# Antibody recognition of an aminoglycoside 6-adenylyltransferase

The target was an aminoglycoside 6-adenylyltransferase from the Terrabacteria group, possibly a single domain of it. Enzymes of this family inactivate streptomycin.

Target sequence: MLYDVIRRELHDMINYYIGTQHGFNLSTGKAGKCFKKYLPAELYAQYCATCSGSDYADIWASIDAMCNLFHTLAVTVAAHFDFTYRQEEEDGIREYLRMVKSNEY

The binder was an antibody Fv, numbered here sequentially along each chain.

Starting design: VH: QVQLKESGPGLVAPSQSLSITCTVSGFSLSSRAVHWVRQPPGKGLEWLGIIFDGGVTYYDSALMSRLSISKDNSKSQVFLKMNSLQSTDTAMYYCASGGGPSKLSMEYWGQGTLVTVSA VL: DVLMTQTPLSLPVSLGDQASISCRSSQILKFPFLVAHLEWYLQKPGQSPKLLIYKTSNRASGVPDRFSGSGSGTDFTLKISGVEAEDLGVYYCFQRGFYPATFGGGTQLEIK

Predicted structure:
């Protein structure tokens, strides 16, 4: 559930980033099928690094990687479009995730 | 002082192509984006597209198949081209740019140029 | 595309009244941690549009304090306290957070 919510938000941000580079009328396909085609190689490699196995440690490493990639893309998009970046909201979510992780045995 | 001025053909026949030039002064096109906006007589504003300082363009979805924006930084000119004109393309055409406290807001506008599509 | 719906289409007022113009977007103008802001423009008869408000609530240079913008998500408002004759014209909201950028349909502020 938490993992899936974070992945959905990451995919939405990737699609928006791709729109900024290639136009907003492109389809990136289902579940990111076209990310390799449209992302720069280094960003695609970071995306692939978010895809993990199903064990507990891999899932949390994937969540961390997804949050880091989301941040990188969001800052770039904010600078490009002059959006306000609300760092306090990100900090709050990161703290929440730390609390959730620490309460699992 | 930042200024933008549109220059267009005035009258154009249907099915022909439109070319409008926006000449800018007081800033470099390599540092600012330029929007194109039109207004049909008696109607509201319609955003047409943007060209960013680096040359990336975005267009209105309905017009993108027949609309092209380009620029020549050395001549301080931005070009709007539109093919397959229809009477519904009759409008005042504006170019606009940011450069104040919000980089992409349309703070500076040209006076507009009227384009009439009529046989 | 994001549809911007303005209400009312025509707003008759007496001078000195408060005026309130609503703009609603067809989708939330926010990503996680990012805020895509709304802008307001005024066009007087025979003139080019003029920027009034940027980033939802910031007045552009030379815009009087009687203009205020607010809102978030899908709902945005422009308020004019103490309407003056120079405020008459057509007001447009504009979003450029989700391309293609789009204008609202306009609200004509006119004397009752």
């Amino acid at each position: 559930m938490l993992y899936d919510v974070i992945r959905r938000e990451l995919h939405d941000m990737i699609n928006y980033y791709i729109g900024t580079q290639h136009g907003f009328n492109l389809s990136t396909g289902k579940a990111g099928k076209c990310f390799k085609k449209y992302l720069p190689a280094e960003l695609y490699a970071q995306y692939c690094a978010t895809c993990s196995g199903s064990d507990y440690a891999d899932i949390w490493a994937s969540i961390d990687a997804m949050c880091n990639l989301f941040h990188t893309l969001a800052v770039t998009v904010a600078a490009h479009f002059d959006f306000t970046y609300r760092q306090e909201e990100e900090d709050g979510i990161r703290e929440y995730l730390r609390m959730v992780k620490s309460n699992e045995y | 002082q930042v200024q933008l001025k549109e220059s267009g053909p005035g009258l154009v026949a249907p099915s022909q192509s439109l070319s409008i030039t926006c000449t800018v002064s007081g800033f470099s096109l390599s540092s600012r984006a330029v929007h194109w906006v039109r207004q049909p007589p008696g109607k509201g504003l319609e955003w047409l597209g943007i060209i960013f300082d680096g040359g990336v363009t975005y267009y209105d979805s309905a017009l993108m198949s027949r609309l092209s924006i380009s620029k020549d930084n050395s001549k301080s000119q931005v070009f709007l081209k539109m093919n397959s004109l229809q009477s519904t393309d009759t409008a005042m055409y504006y170019c606009a740019s940011g450069g104040g406290p919000s980089k992409l807001s349309m703070e500076y506008w040209g006076q507009g140029t009227l384009v009439t599509v009529s046989a | 595309d994001v549809l911007m719906t303005q209400t009312p289409l025509s707003l008759p007022v007496s001078l000195g009244d408060q005026a309130s113009i609503s703009c609603r977007s067809s989708q939330i103008l926010k990503f996680p941690f990012l805020v895509a802001h709304l802008e307001w423009y005024l066009q007087k008869p025979g003139q080019s549009p003029k920027l009034l408000i940027y980033k939802t609530s910031n007045r552009a240079s030379g815009v009087p304090d009687r203009f205020s913008g607010s809102g978030s998500g899908t709902d945005f408002t422009l308020k004019i306290s103490g309407v003056e004759a120079e405020d008459l014209g057509v007001y447009y909201c504009f979003q450029r957070g989700f391309y293609p950028a789009t204008f609202g349909g306009g609200t004509q502020l006119e004397i009752k």

The site combined helical residues, including D12, M13, Y16, F70, F81 and E89, with loops around F24 and from D82 to R86. All structures and binding outcomes described here were computed, and none came from experiment. Each mutant was built on the current lead, initially the starting design, and compared with it.

## Light-chain K to Q at position 30

The binder bearing this mutation was predicted to perform like the current lead. K30, in CDR-L1, had formed a salt bridge with target E89, whereas neutral glutamine made no lasting contact. The ion pair apparently contributed little, and lysine stayed.

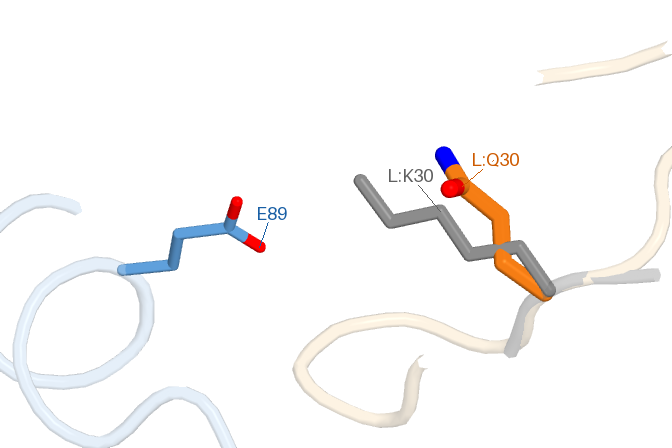
Light-chain K to Q at position 30 beside target E89, with the old side chain gray, the new one orange and target residues blue. Here and below, any dashes link polar atoms that lie close in one sampled model; only those that persist from model to model count as bonds in the text.

## Heavy-chain Y to H at position 58 and S to G at position 102

In this binder, the paired mutations sharply reduced predicted binding. Y58, in CDR-H2, had rested against target T20, F24 and F81 and hydrogen-bonded to H80 and the T20 backbone. S102, in CDR-H3, had hydrogen-bonded to target D82. Histidine offers a smaller ring and glycine no hydroxyl, but the mutant could not be reliably placed on the target, and neither change could be singled out. Both were dropped.

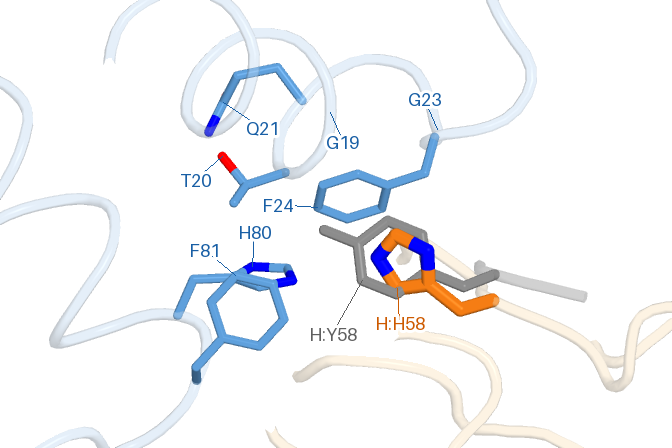
Heavy-chain Y to H at position 58, with target T20, F24, H80 and F81.

## Light-chain F to N at position 33

One would expect this mutant to bind far more weakly than the current lead. F33, in CDR-L1, had nestled among target F70, Y85, E89, E90 and I93, its backbone hydrogen-bonded to that of R86. No dependable binding mode emerged with asparagine, which was probably too small and polar for this largely hydrophobic pocket. Phenylalanine remained.

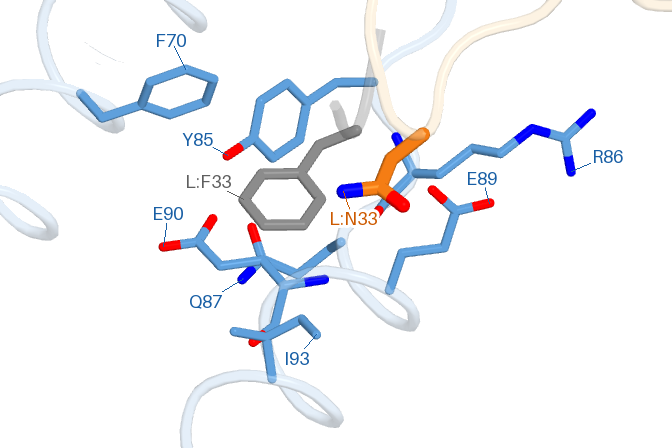
Light-chain F to N at position 33, overlaid on the earlier design's pose, with target F70, Y85, R86 and I93.

## Light-chain Y to R at position 99

Upon this mutation, the complex was predicted to form less readily. Y99, in CDR-L3, had lain against target F24 and F81, while the arginine mutant's position was uncertain. A flexible, charged side chain presumably suited these phenylalanines less well than a ring did, and tyrosine was kept.

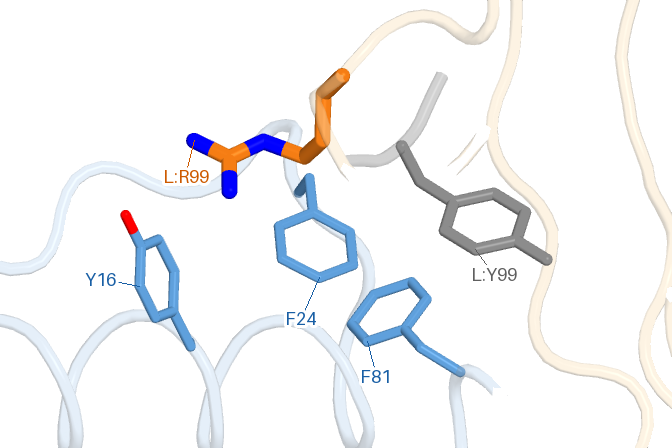
Light-chain Y to R at position 99, with target Y16, F24 and F81.

## Light-chain V to E at position 35

This mutation was likely an improvement, according to the predictions. V35, in CDR-L1, had touched target R86 and shared a backbone hydrogen bond with T84. Glutamate preserved both and added a salt bridge to R86, the probable source of the gain. Elsewhere, heavy-chain L104 reached target D82, and heavy-chain Y58 lost hold of T20. This mutant became the current lead.

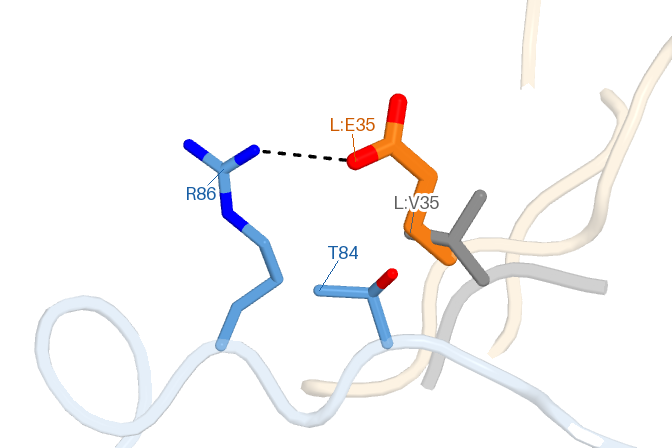
Light-chain V to E at position 35, with target T84 and R86.

## Light-chain F to Y at position 31

This mutant showed essentially unchanged binding in the models. In the current lead, F31 of CDR-L1 lay against target Y16 and F83, and tyrosine did the same. Its added hydroxyl found no partner, and the mutation was not adopted.

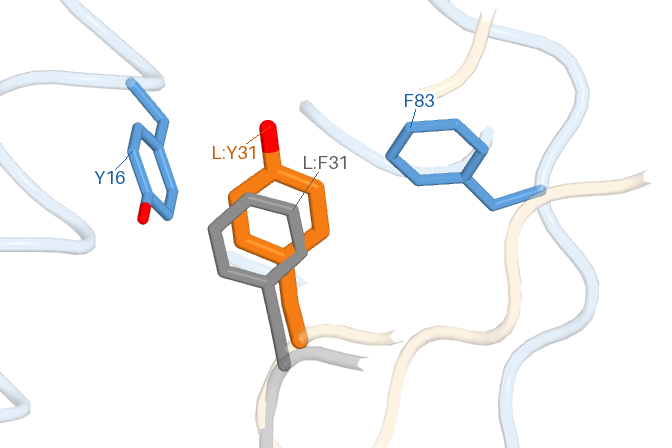
Light-chain F to Y at position 31, with target Y16 and F83.

## Light-chain F to M at position 33 and E to D at position 35

The binder bearing both mutations was predicted to match the current lead. Methionine occupied the same pocket as phenylalanine, and aspartate retained the salt bridge to target R86, although light-chain P32 slipped off target F70. Taken with the asparagine result, this suggested that position 33 needed hydrophobic bulk more than aromaticity. The current lead stood.

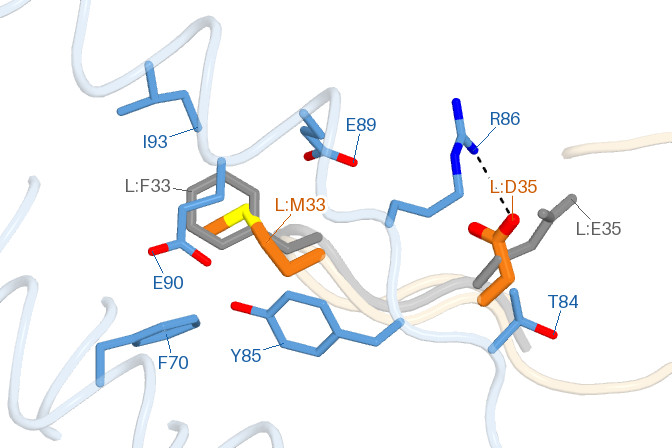
Light-chain F to M at position 33 and E to D at position 35, with target F70, Y85, R86 and I93.

## Heavy-chain Y to R at position 58

In this binder, the mutation did not appreciably alter computed binding. Arginine kept tyrosine's contact with target F24 but gave up F81 and the hydrogen bond to H80. Contacts shifted elsewhere too: light-chain H37 gained target F83, for example, while light-chain K30 lost E89. Gains may have offset losses, so tyrosine appeared replaceable, though it was retained.

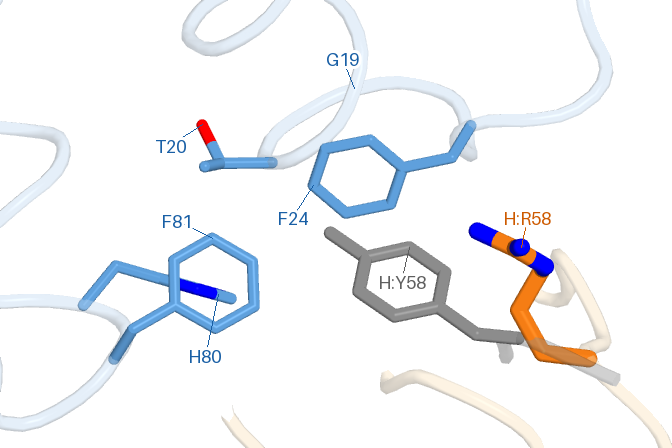
Heavy-chain Y to R at position 58, with target F24, H80 and F81.

## Light-chain F to N at position 31

Compared with the current lead, this mutant would be expected to bind much more weakly. Phenylalanine had leaned on target Y16 and F83, but asparagine yielded no credible arrangement of the complex. Since tyrosine had been tolerated, the loss of a broad ring surface was the likely cause. The mutation was discarded.

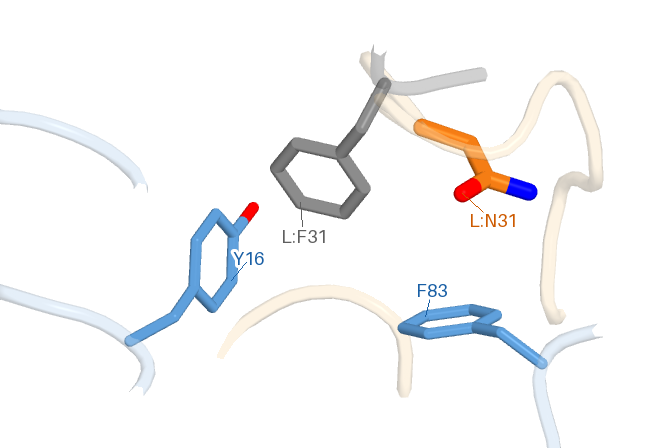
Light-chain F to N at position 31, with target Y16 and F83.

## Light-chain A to P at position 36

Upon this mutation, the modelled complex formed more readily. Alanine and proline both touched target F83, so the contacts did not explain the gain. Proline restricts backbone motion and may have held CDR-L1 in a shape suited to the target. It was carried forward.

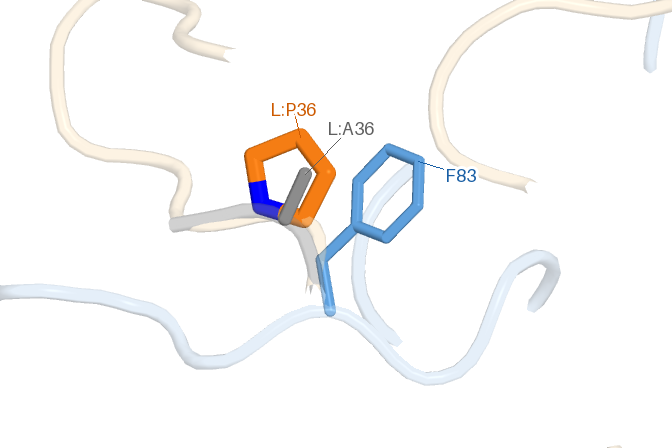
Light-chain A to P at position 36, with target F83.

## Heavy-chain V to L at position 56

This mutation was predicted to be a wash. V56, in CDR-H2, had only grazed the target around G19 to G23, and leucine merely brushed T20, Q21 and H80. Extra bulk at this fringe apparently found little to grip, and valine stayed.

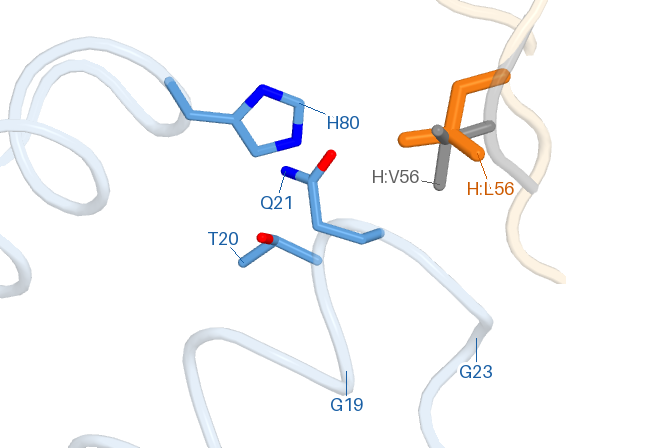
Heavy-chain V to L at position 56, with target T20, Q21 and H80.

## Light-chain F to R at position 98

This mutant showed better predicted binding. F98, in CDR-L3, had by now only slight contact with target Y16, whereas arginine formed a salt bridge with D12. Light-chain F31 also gained target D12 and M13, while light-chain L34 lost M13, A74 and V77. Exchanging an underused ring for a complementary charge plausibly drove the gain, and this mutant became the current lead.

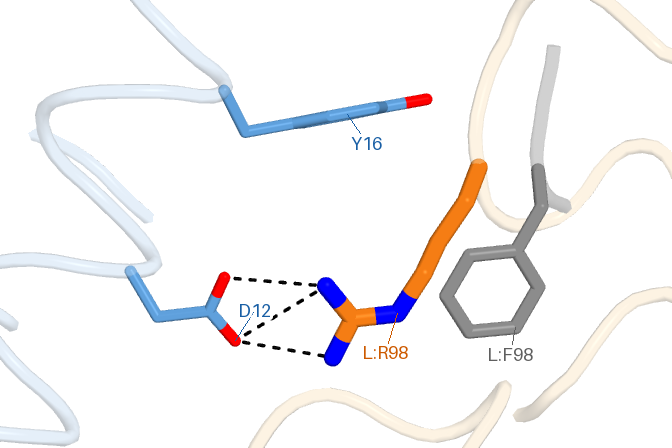
Light-chain F to R at position 98, with target D12 and Y16.

## Heavy-chain F to L at position 52 and light-chain G to N at position 97

The binder bearing this pair outperformed the current lead in the predictions. In CDR-H2, leucine kept phenylalanine's contact with target H80 but lost F81. In CDR-L3, asparagine preserved glycine's backbone hydrogen bond to target Y16 and added packing against F83. That added surface may have helped, but neither mutation was tested alone. Both were carried forward.

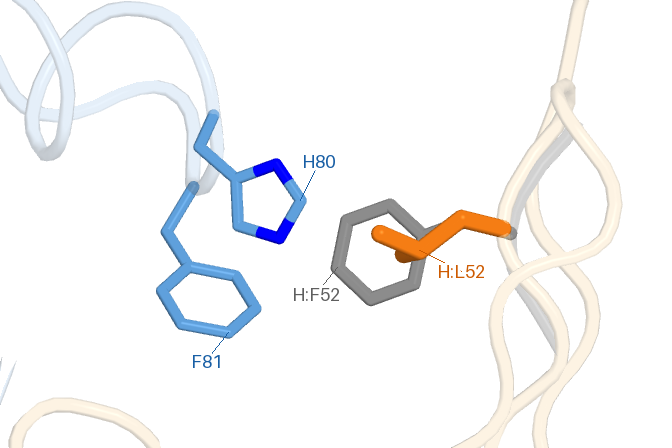
Heavy-chain F to L at position 52, with target H80 and F81.

## Light-chain P to L at position 100

In this binder, the mutation greatly reduced predicted binding. P100 had scarcely reached target F24, and leucine made no persistent contact. However, light-chain N97 lost target F83 and light-chain Y99 lost F81, suggesting that proline shaped CDR-L3 for its neighbours. Proline was kept.

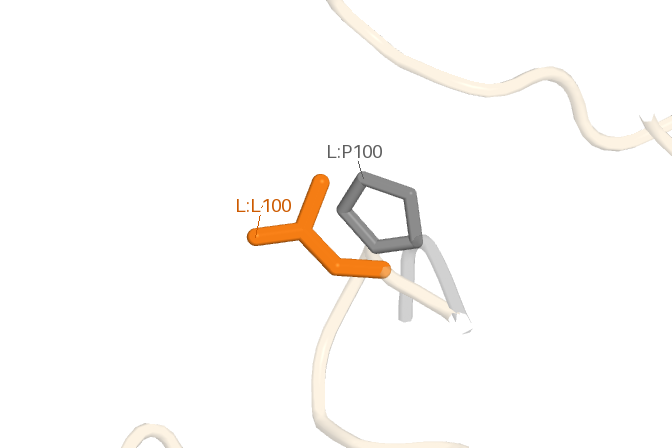
Light-chain P to L at position 100, with the old binder overlaid on the new pose and no target residue near enough to draw.

## Light-chain F to L at position 31 and P to R at position 100

One would expect this double mutant to bind more weakly than the current lead. F31 had covered target D12, M13 and Y16, whereas leucine met Y16 and F83. Arginine only skimmed target N25. Light-chain N97 lost its hydrogen bond to Y16, although light-chain R98 gained one. Losing either the ring or the proline could have been responsible, and neither mutation was adopted.

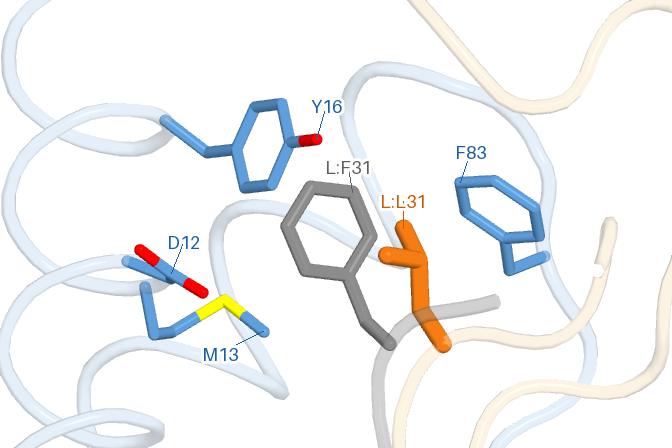
Light-chain F to L at position 31, with target D12, M13, Y16 and F83.

## The resulting design and the target's preferences

The best design combined heavy-chain F to L at position 52 with light-chain V to E at 35, A to P at 36, G to N at 97 and F to R at 98. Its interface was modelled with confidence, and its predicted binding was far better than the starting design's.

Final design: VH: QVQLKESGPGLVAPSQSLSITCTVSGFSLSSRAVHWVRQPPGKGLEWLGIILDGGVTYYDSALMSRLSISKDNSKSQVFLKMNSLQSTDTAMYYCASGGGPSKLSMEYWGQGTLVTVSA VL: DVLMTQTPLSLPVSLGDQASISCRSSQILKFPFLEPHLEWYLQKPGQSPKLLIYKTSNRASGVPDRFSGSGSGTDFTLKISGVEAEDLGVYYCFQRNRYPATFGGGTQLEIK

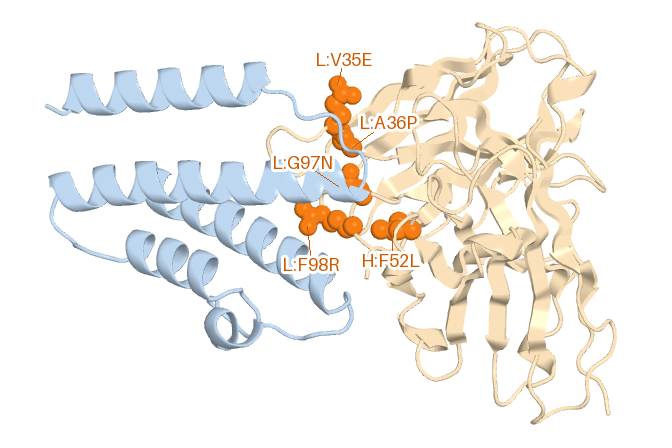
The final complex, with the target pale blue, the binder pale orange and side chains that differ from the start as orange spheres.

The predictions favored an interface carried mainly by the light chain. They called for a large hydrophobic residue at light-chain 33, in the pocket bounded by target F70, Y85 and I93, and for aromatic rings at light-chain 31, against Y16, and 99, against F24 and F81. They also favored an acid at light-chain 35 facing target R86, arginine at 98 facing D12, and prolines at 36 and 100. Heavy-chain L52 and light-chain N97 were supported only as a pair, while light-chain 30 and heavy-chain 56 and 58 each tolerated a substitution.

The models argued against asparagine at light-chain 31 or 33, arginine at 99, replacing the proline at 100, and combining heavy-chain H58 with G102.